# Mutations in a minibinder designed against bacterial ferredoxin

The target is a bacterial ferredoxin: MQTIKKQFQVIINYNYCKKCGICSWICPVNAIIEEEFGKPVVPYQEKCTGCLQCERMCPDFAINIKQIDQ

The starting design is a 91-residue minibinder: GPSKALAARNADRLKIMLDNFVKILIDIHGEDSDKVRDAREFRRLHFKLIDKLVKSPNALDDLHLISDDITAEMLKHRPDMKEYFEKKKNN

A model of the two together, with the target as the first chain:
Amino acid sequence: MQTIKKQFQVIINYNYCKKCGICSWICPVNAIIEEEFGKPVVPYQEKCTGCLQCERMCPDFAINIKQIDQ
Amino acid sequence: GPSKALAARNADRLKIMLDNFVKILIDIHGEDSDKVRDAREFRRLHFKLIDKLVKSPNALDDLHLISDDITAEMLKHRPDMKEYFEKKKNN
């Protein structure tokens, strides 16, 4: 029996992002890293577990999590 | 239509974020602190405003203006919040 691993993509709209830093700090698996003062980057998308904490803390609607089926 | 649905989703997201903001400040400062009391009042006023603006003709734009207010308020607590989350990761 094959195990299907759910995968997630972190999508950041840098036109909306105000670089508050919160999404990088709140990420429990460090999929989102703070690059410049507050700027989020996602060097390893595979770390994202889909917990939605970053999306739920972003008042600017700049970060969204999409489930990817394989 | 699609913009109505997006505005409703954005309004719900702002309310969730305001609730989480208050919960985080409770963890940092304690429920009886002045900062938590102020954050609860900020949330209360912005819930009312969000409910009004989600029904407006320009809901998407109006909700982005509210997001500016919320981001500015959260940034007043940026050092405390950064320390809080970084400390949790090291535990």

All structures and outcomes described here are computed predictions, and none has been measured.

## The binder's first and third helices

The first candidate carries H77Y, in the binder's third helix, where H77 makes no lasting contact with the target. Its predicted binding is about on par with that of the starting design. Y77 also stays clear of the target, which probably explains the result, although binder R13 gains a hydrogen bond to the backbone of target E55. The mutation is not kept.

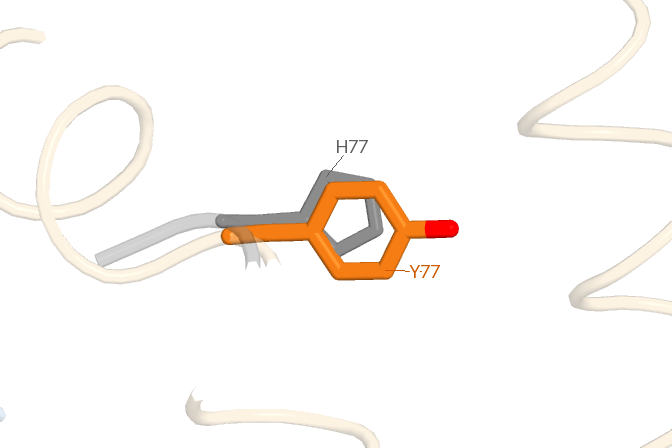
Close-up of H77Y, with the old side chain gray and the new one orange; target residues, blue in close-ups, are too distant to appear here. The close-ups each come from a single predicted structure, whose polar contacts are dashed; the text goes by what most predictions agree on, which may be fewer bonds.

The next candidate combines H64V and K89T in the third helix. H64 rests against target Y16 and F61, while K89 hydrogen-bonds to target N30 and the backbone of S24, W25 and C27. After these mutations, the binder is predicted to lose affinity relative to the starting design, and both are dropped. V64 has no steady partner, and T89 retains only the bond to the backbone of target W25. Both side chains appear too short to replace the originals, and either could account for the loss.

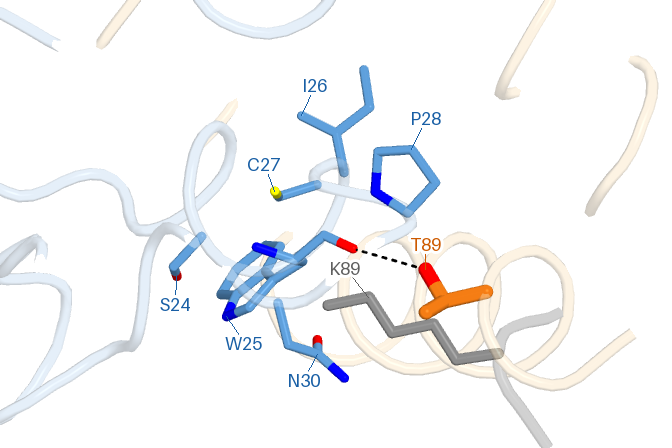
Close-up of K89T with target S24, W25, I26, C27, P28 and N30.

I24T and H29F alter the first helix, where I24 lies against target M57 and H29 has no regular target contact. Following these mutations, the target is expected to be bound better than by the starting design. T24 only grazes target M57 and F29 stays off the interface, while binder F85 now reaches M57. A small repacking is possible, but the contacts do not clearly explain the gain or assign it to either mutation. Both are carried forward.

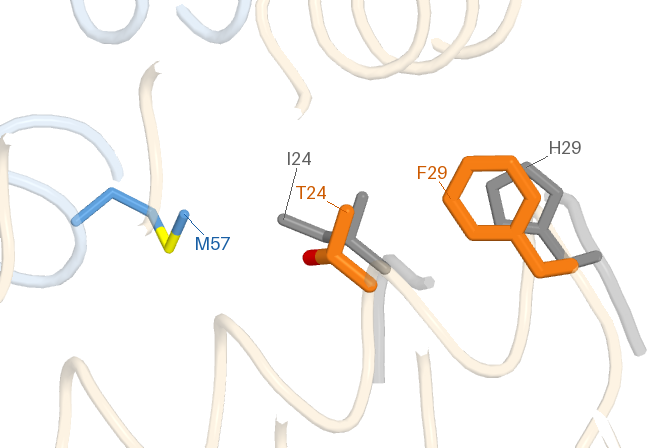
Close-up of I24T and H29F with target M57.

## Around target M57, P59 and F61

L45K changes a second-helix residue away from the interface, and the accompanying H64F replaces the histidine lying against target Y16 and F61. Introduced into the best design so far, the pair produces essentially no change in predicted binding and is not kept. K45 does not engage the target, and F64 keeps the partners of the histidine, suggesting that either flat ring can fill this site.

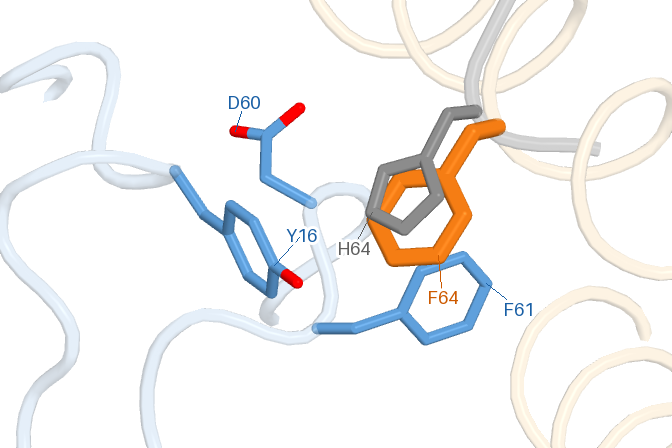
Close-up of H64F with target Y16, D60 and F61.

R13P is tested with D68E. In the first helix, R13 lies against target E55 and F61 and hydrogen-bonds to N64 and the backbone of I63. In the third, D68 forms a salt bridge with target K18, close to the like charge of target D60. This candidate's predicted binding is far weaker than that of the best design so far, and it is set aside. No reliable arrangement of the complex emerges. Proline is the likelier cause, since it removes the arginine's hydrogen bonds and tends to disrupt helices, but its effect is not isolated.

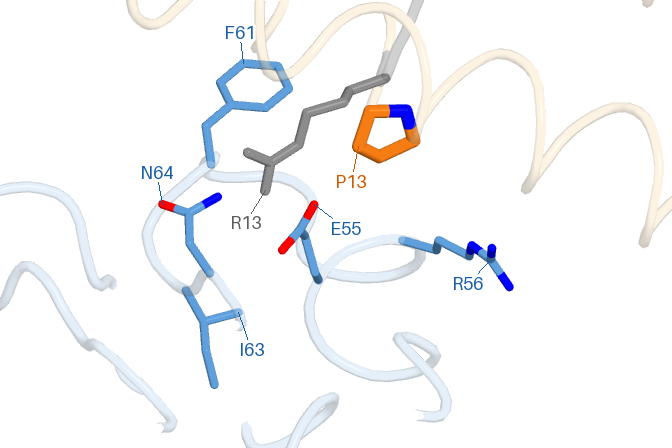
Close-up of R13P with target E55, R56, F61, I63 and N64.

M17S replaces a first-helix methionine that touches target R56, M57 and P59. After this mutation, the binder shows a computed gain in affinity over the best design so far, and S17 is carried forward. The serine still meets target P59 and donates a hydrogen bond to the backbone of target M57. Binder S67 now reaches target F61, while binder N20 loosens its contact with target M57. The smaller side chain may let the helices settle more comfortably around the target loop, with the hydrogen bond a possible extra.

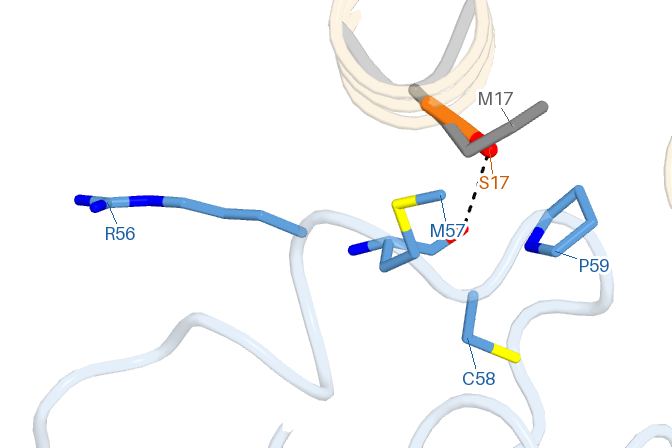
Close-up of M17S with target R56, M57, C58 and P59.

N10Y and L75P change a first-helix residue that touches target F61 and a third-helix residue that touches target C20. Following these mutations, the target is predicted to be bound far worse than by the best design so far, and neither is kept. The binder cannot be placed with confidence. Proline may distort the third helix, tyrosine may crowd target F61, or both may occur.

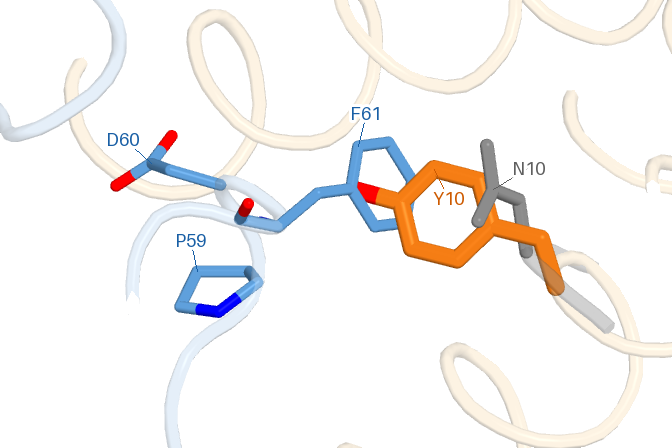
Close-up of N10Y, with the variant superimposed on the earlier design's pose, beside target P59, D60 and F61.

F21R replaces a first-helix phenylalanine that only brushes target M57. Introduced into the best design so far, it produces a large loss in predicted binding and is discarded. The modelled complex is too uncertain to show new contacts. Because F21 offers the target so little, its main role may be to support the binder's own hydrophobic packing, where a charged arginine would fit poorly.

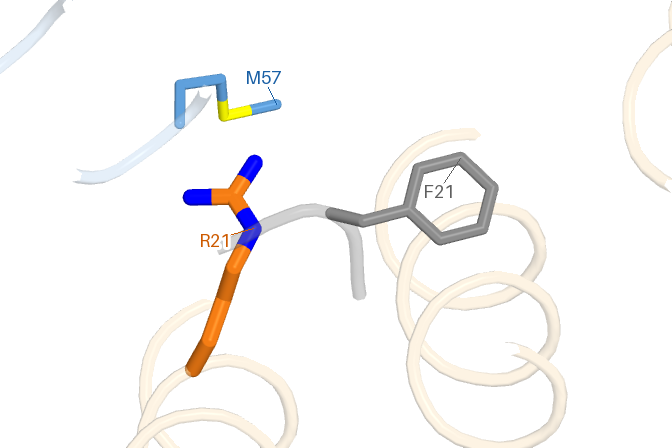
Close-up of F21R, with the variant overlaid on the earlier design's pose, beside target M57.

R13L is paired with M74F. R13 at this point hydrogen-bonds to target N64 and the backbone of E55 and I63, and M74, in the third helix, rests on target I22 and P59. Modelled binding for this candidate is far weaker than for the best design so far, which is retained. The binder shifts on the target: L13 has no steady contact, F74 meets target F61, and binder S17 and M81 lose target P59 and I22, respectively. Losing the polar anchor or adding a bulky, rigid ring could each drive the shift.

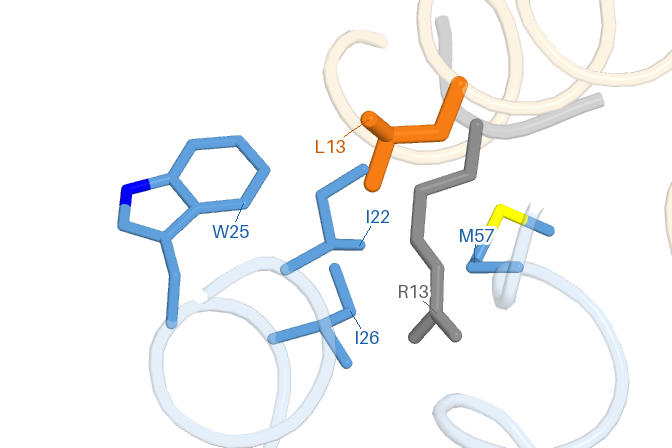
Close-up of R13L, with the old binder superimposed on the new pose, showing target I22, W25, I26 and M57.

N10K and L63H both lie near target F61, which N10 contacts from the first helix and L63 grazes from the third. After these mutations, the binder is expected to show a large loss in affinity relative to the best design so far, and both are dropped. No dependable pose is found. Added charge and polarity may suit the surroundings of this aromatic ring poorly, or the binder's fold may need the leucine.

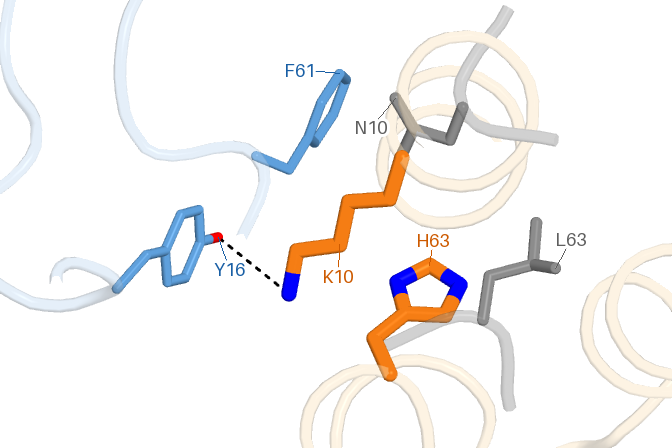
Close-up of N10K and L63H with target Y16 and F61.

R13L is next combined with N20V. R13 supplies the hydrogen bonds to target E55, I63 and N64, whereas N20, further along the first helix, only skims target R56 and M57. Following these mutations, the target is predicted to be bound much less well than by the best design so far, and the pair is not kept. L13 lies against target F61 and V20 against target M57, while binder E86 loses target W25. Both R13L candidates fare poorly, suggesting that hydrophobic contact cannot replace the arginine's hydrogen bonds, though neither tests it alone.

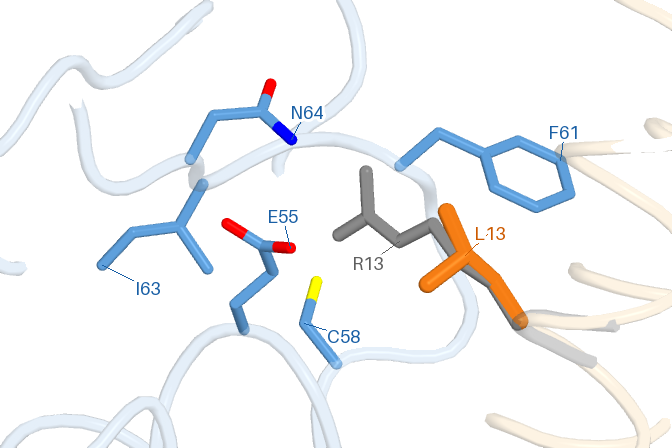
Close-up of R13L with target E55, C58, F61, I63 and N64.

## The third helix along target K18 and D60

T71F and E86Y both fall in the third helix. T71 lies against target K18 and hydrogen-bonds to target D60, and E86 touches target W25. Introduced into the best design so far, they produce a large loss in computed binding and are discarded. The binder's position becomes uncertain. Phenylalanine lacks the threonine hydroxyl and may be too large for this polar site, although E86Y could also contribute.

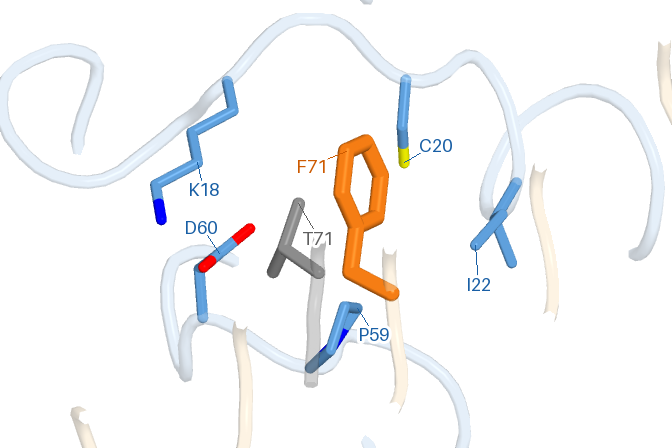
Close-up of T71F with target K18, C20, I22, P59 and D60.

L75K and P79K put lysines in the third helix, where L75 touches target C20 and P79 has no lasting target contact. This candidate's predicted binding is stronger than that of the best design so far, and both mutations are carried forward. K75 lies along target K18 and C20 and hydrogen-bonds to the K18 backbone, while K79 stays off the interface. Binder S67 trades its contact with target F61 for hydrogen bonds to D60 and the P59 backbone. Binder K82 gains a salt bridge with target E34, and binder S17 loses its bond to target M57. Removing the proline may let the helix sit better along its length, but the two mutations are not separated here.

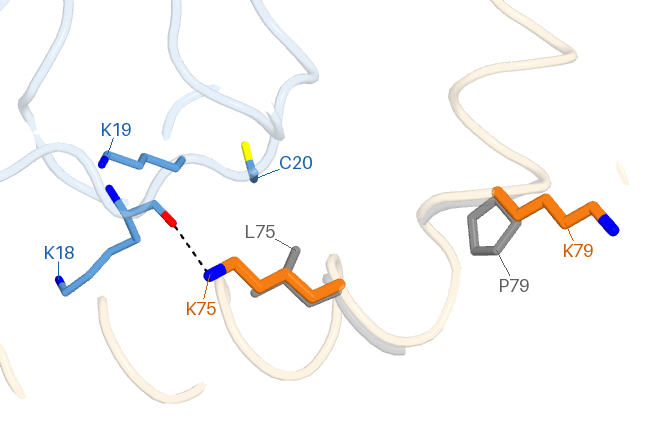
Close-up of L75K and P79K with target K18, K19 and C20.

D68Q neutralizes the aspartate that pairs with target K18 and sits near target D60. After this mutation, predicted affinity roughly matches that of the best design so far, so D68 stays. Q68 makes only glancing contact with those two residues, and binder S67 loses its bond to the backbone of target P59. Giving up an attraction and relieving a repulsion may approximately cancel.

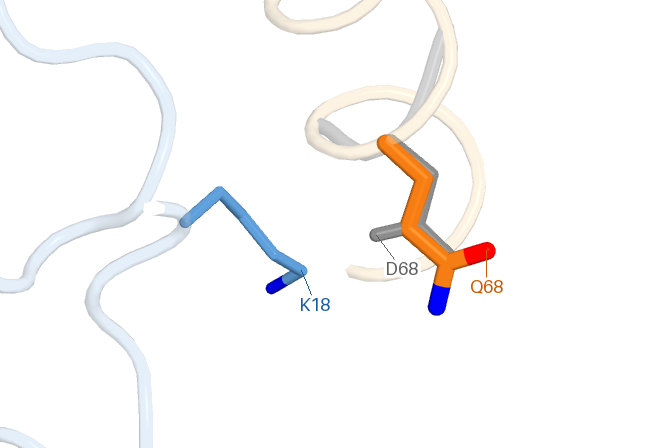
Close-up of D68Q with target K18.

H64E is tested with S67R. H64 rests on target Y16 and F61, and S67, one turn along the third helix, hydrogen-bonds to target D60 and the P59 backbone. Following these mutations, the target is expected to be bound worse than by the best design so far, and neither is kept. E64 makes no steady contact. R67 touches target D60 and F61 and bonds to the D60 backbone, but brings its positive charge near target K18. Binder R13 also loses its contacts with target E55 and I63. Lost ring packing and charge repulsion are both plausible causes.

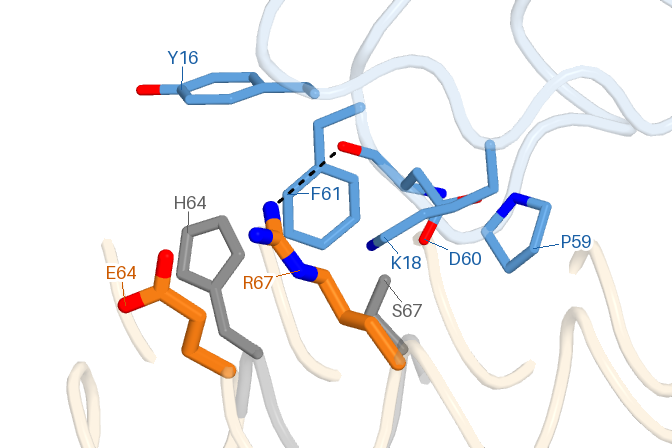
Close-up of S67R and H64E with target Y16, K18, P59, D60 and F61.

S67D changes only the serine that bonds to target P59 and D60. Introduced into the best design so far, it produces a large loss in predicted binding and is dropped. No trustworthy pose results. Aspartate cannot donate the serine's hydrogen bonds and would put a negative charge beside target D60, which probably explains the loss.

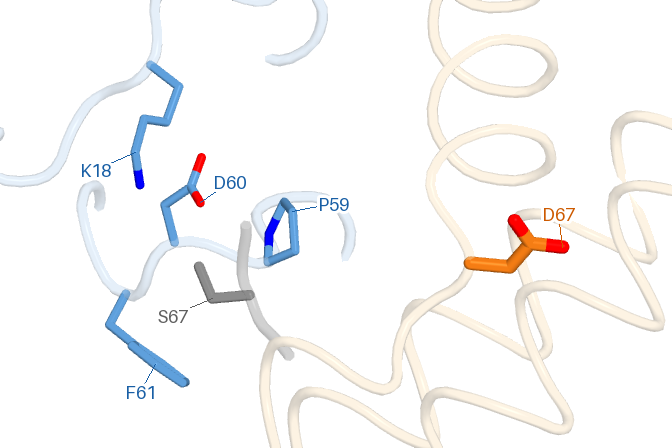
Close-up of S67D, with the variant placed on the earlier design's pose, beside target K18, P59, D60 and F61.

K75T shortens the lysine that touches target K18 and C20 and bonds to the K18 backbone. This candidate's predicted binding is about level with that of the best design so far, and K75 is retained. T75 makes no persistent target contact, so the lysine's contacts appear dispensable. The earlier gain may therefore owe more to P79K, or to removal of the leucine.

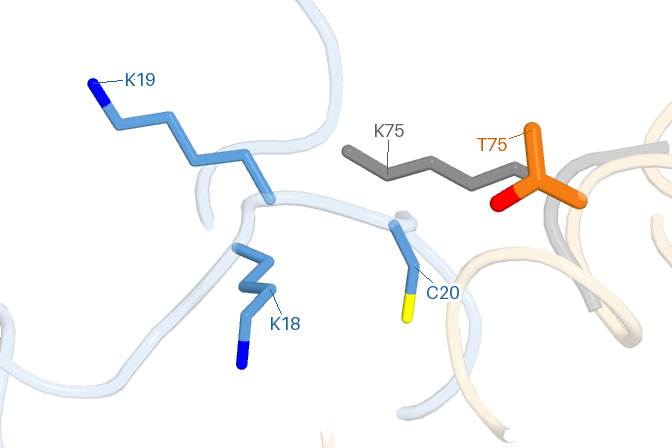
Close-up of K75T with target K18, K19 and C20.

## The whole interface

The best design overall carries I24T, H29F, M17S, L75K and P79K: GPSKALAARNADRLKISLDNFVKTLIDIFGEDSDKVRDAREFRRLHFKLIDKLVKSPNALDDLHLISDDITAEMKKHRKDMKEYFEKKKNN

It is predicted to bind far better than the starting design, and its interface is modelled with confidence.

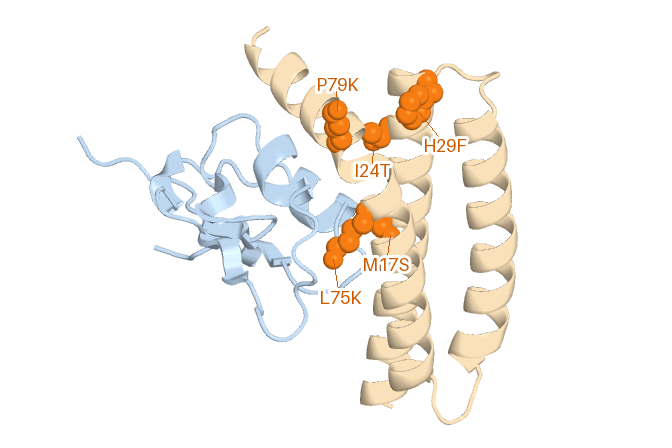
The final complex, with the target pale blue, the binder pale orange and the side chains that differ from the start shown as orange spheres.

The predictions favor a binder that holds the target loop from P59 to F61 between two helices. On the first helix, they favor arginine at position 13, bonding to target N64 and the I63 backbone, and a small serine at 17 against target P59. On the third, they favor a flat ring at 64 against target Y16 and F61, and small hydroxyl side chains at 67 and 71 that bond to target D60. Methionine at 74 covers target I22 and P59, and a long lysine at 89 reaches the target backbone around W25. Of these preferences, only those at 17 and 67 rest on single mutations.

Binder L14, M81 and F85 add hydrophobic contact, and binder R78 and K82 lie on target W25 while pairing with target E34, although none of these is varied. Binder positions 68, 75 and 77 tolerate glutamine, threonine and tyrosine, respectively.

The predictions disfavor a negative charge at binder position 67 and arginine in place of binder F21. With less certainty, because the mutations come in pairs, they also disfavor proline within the contacting helices, loss of the arginine at 13, bulky rings at 71 or 74, and larger side chains at 10.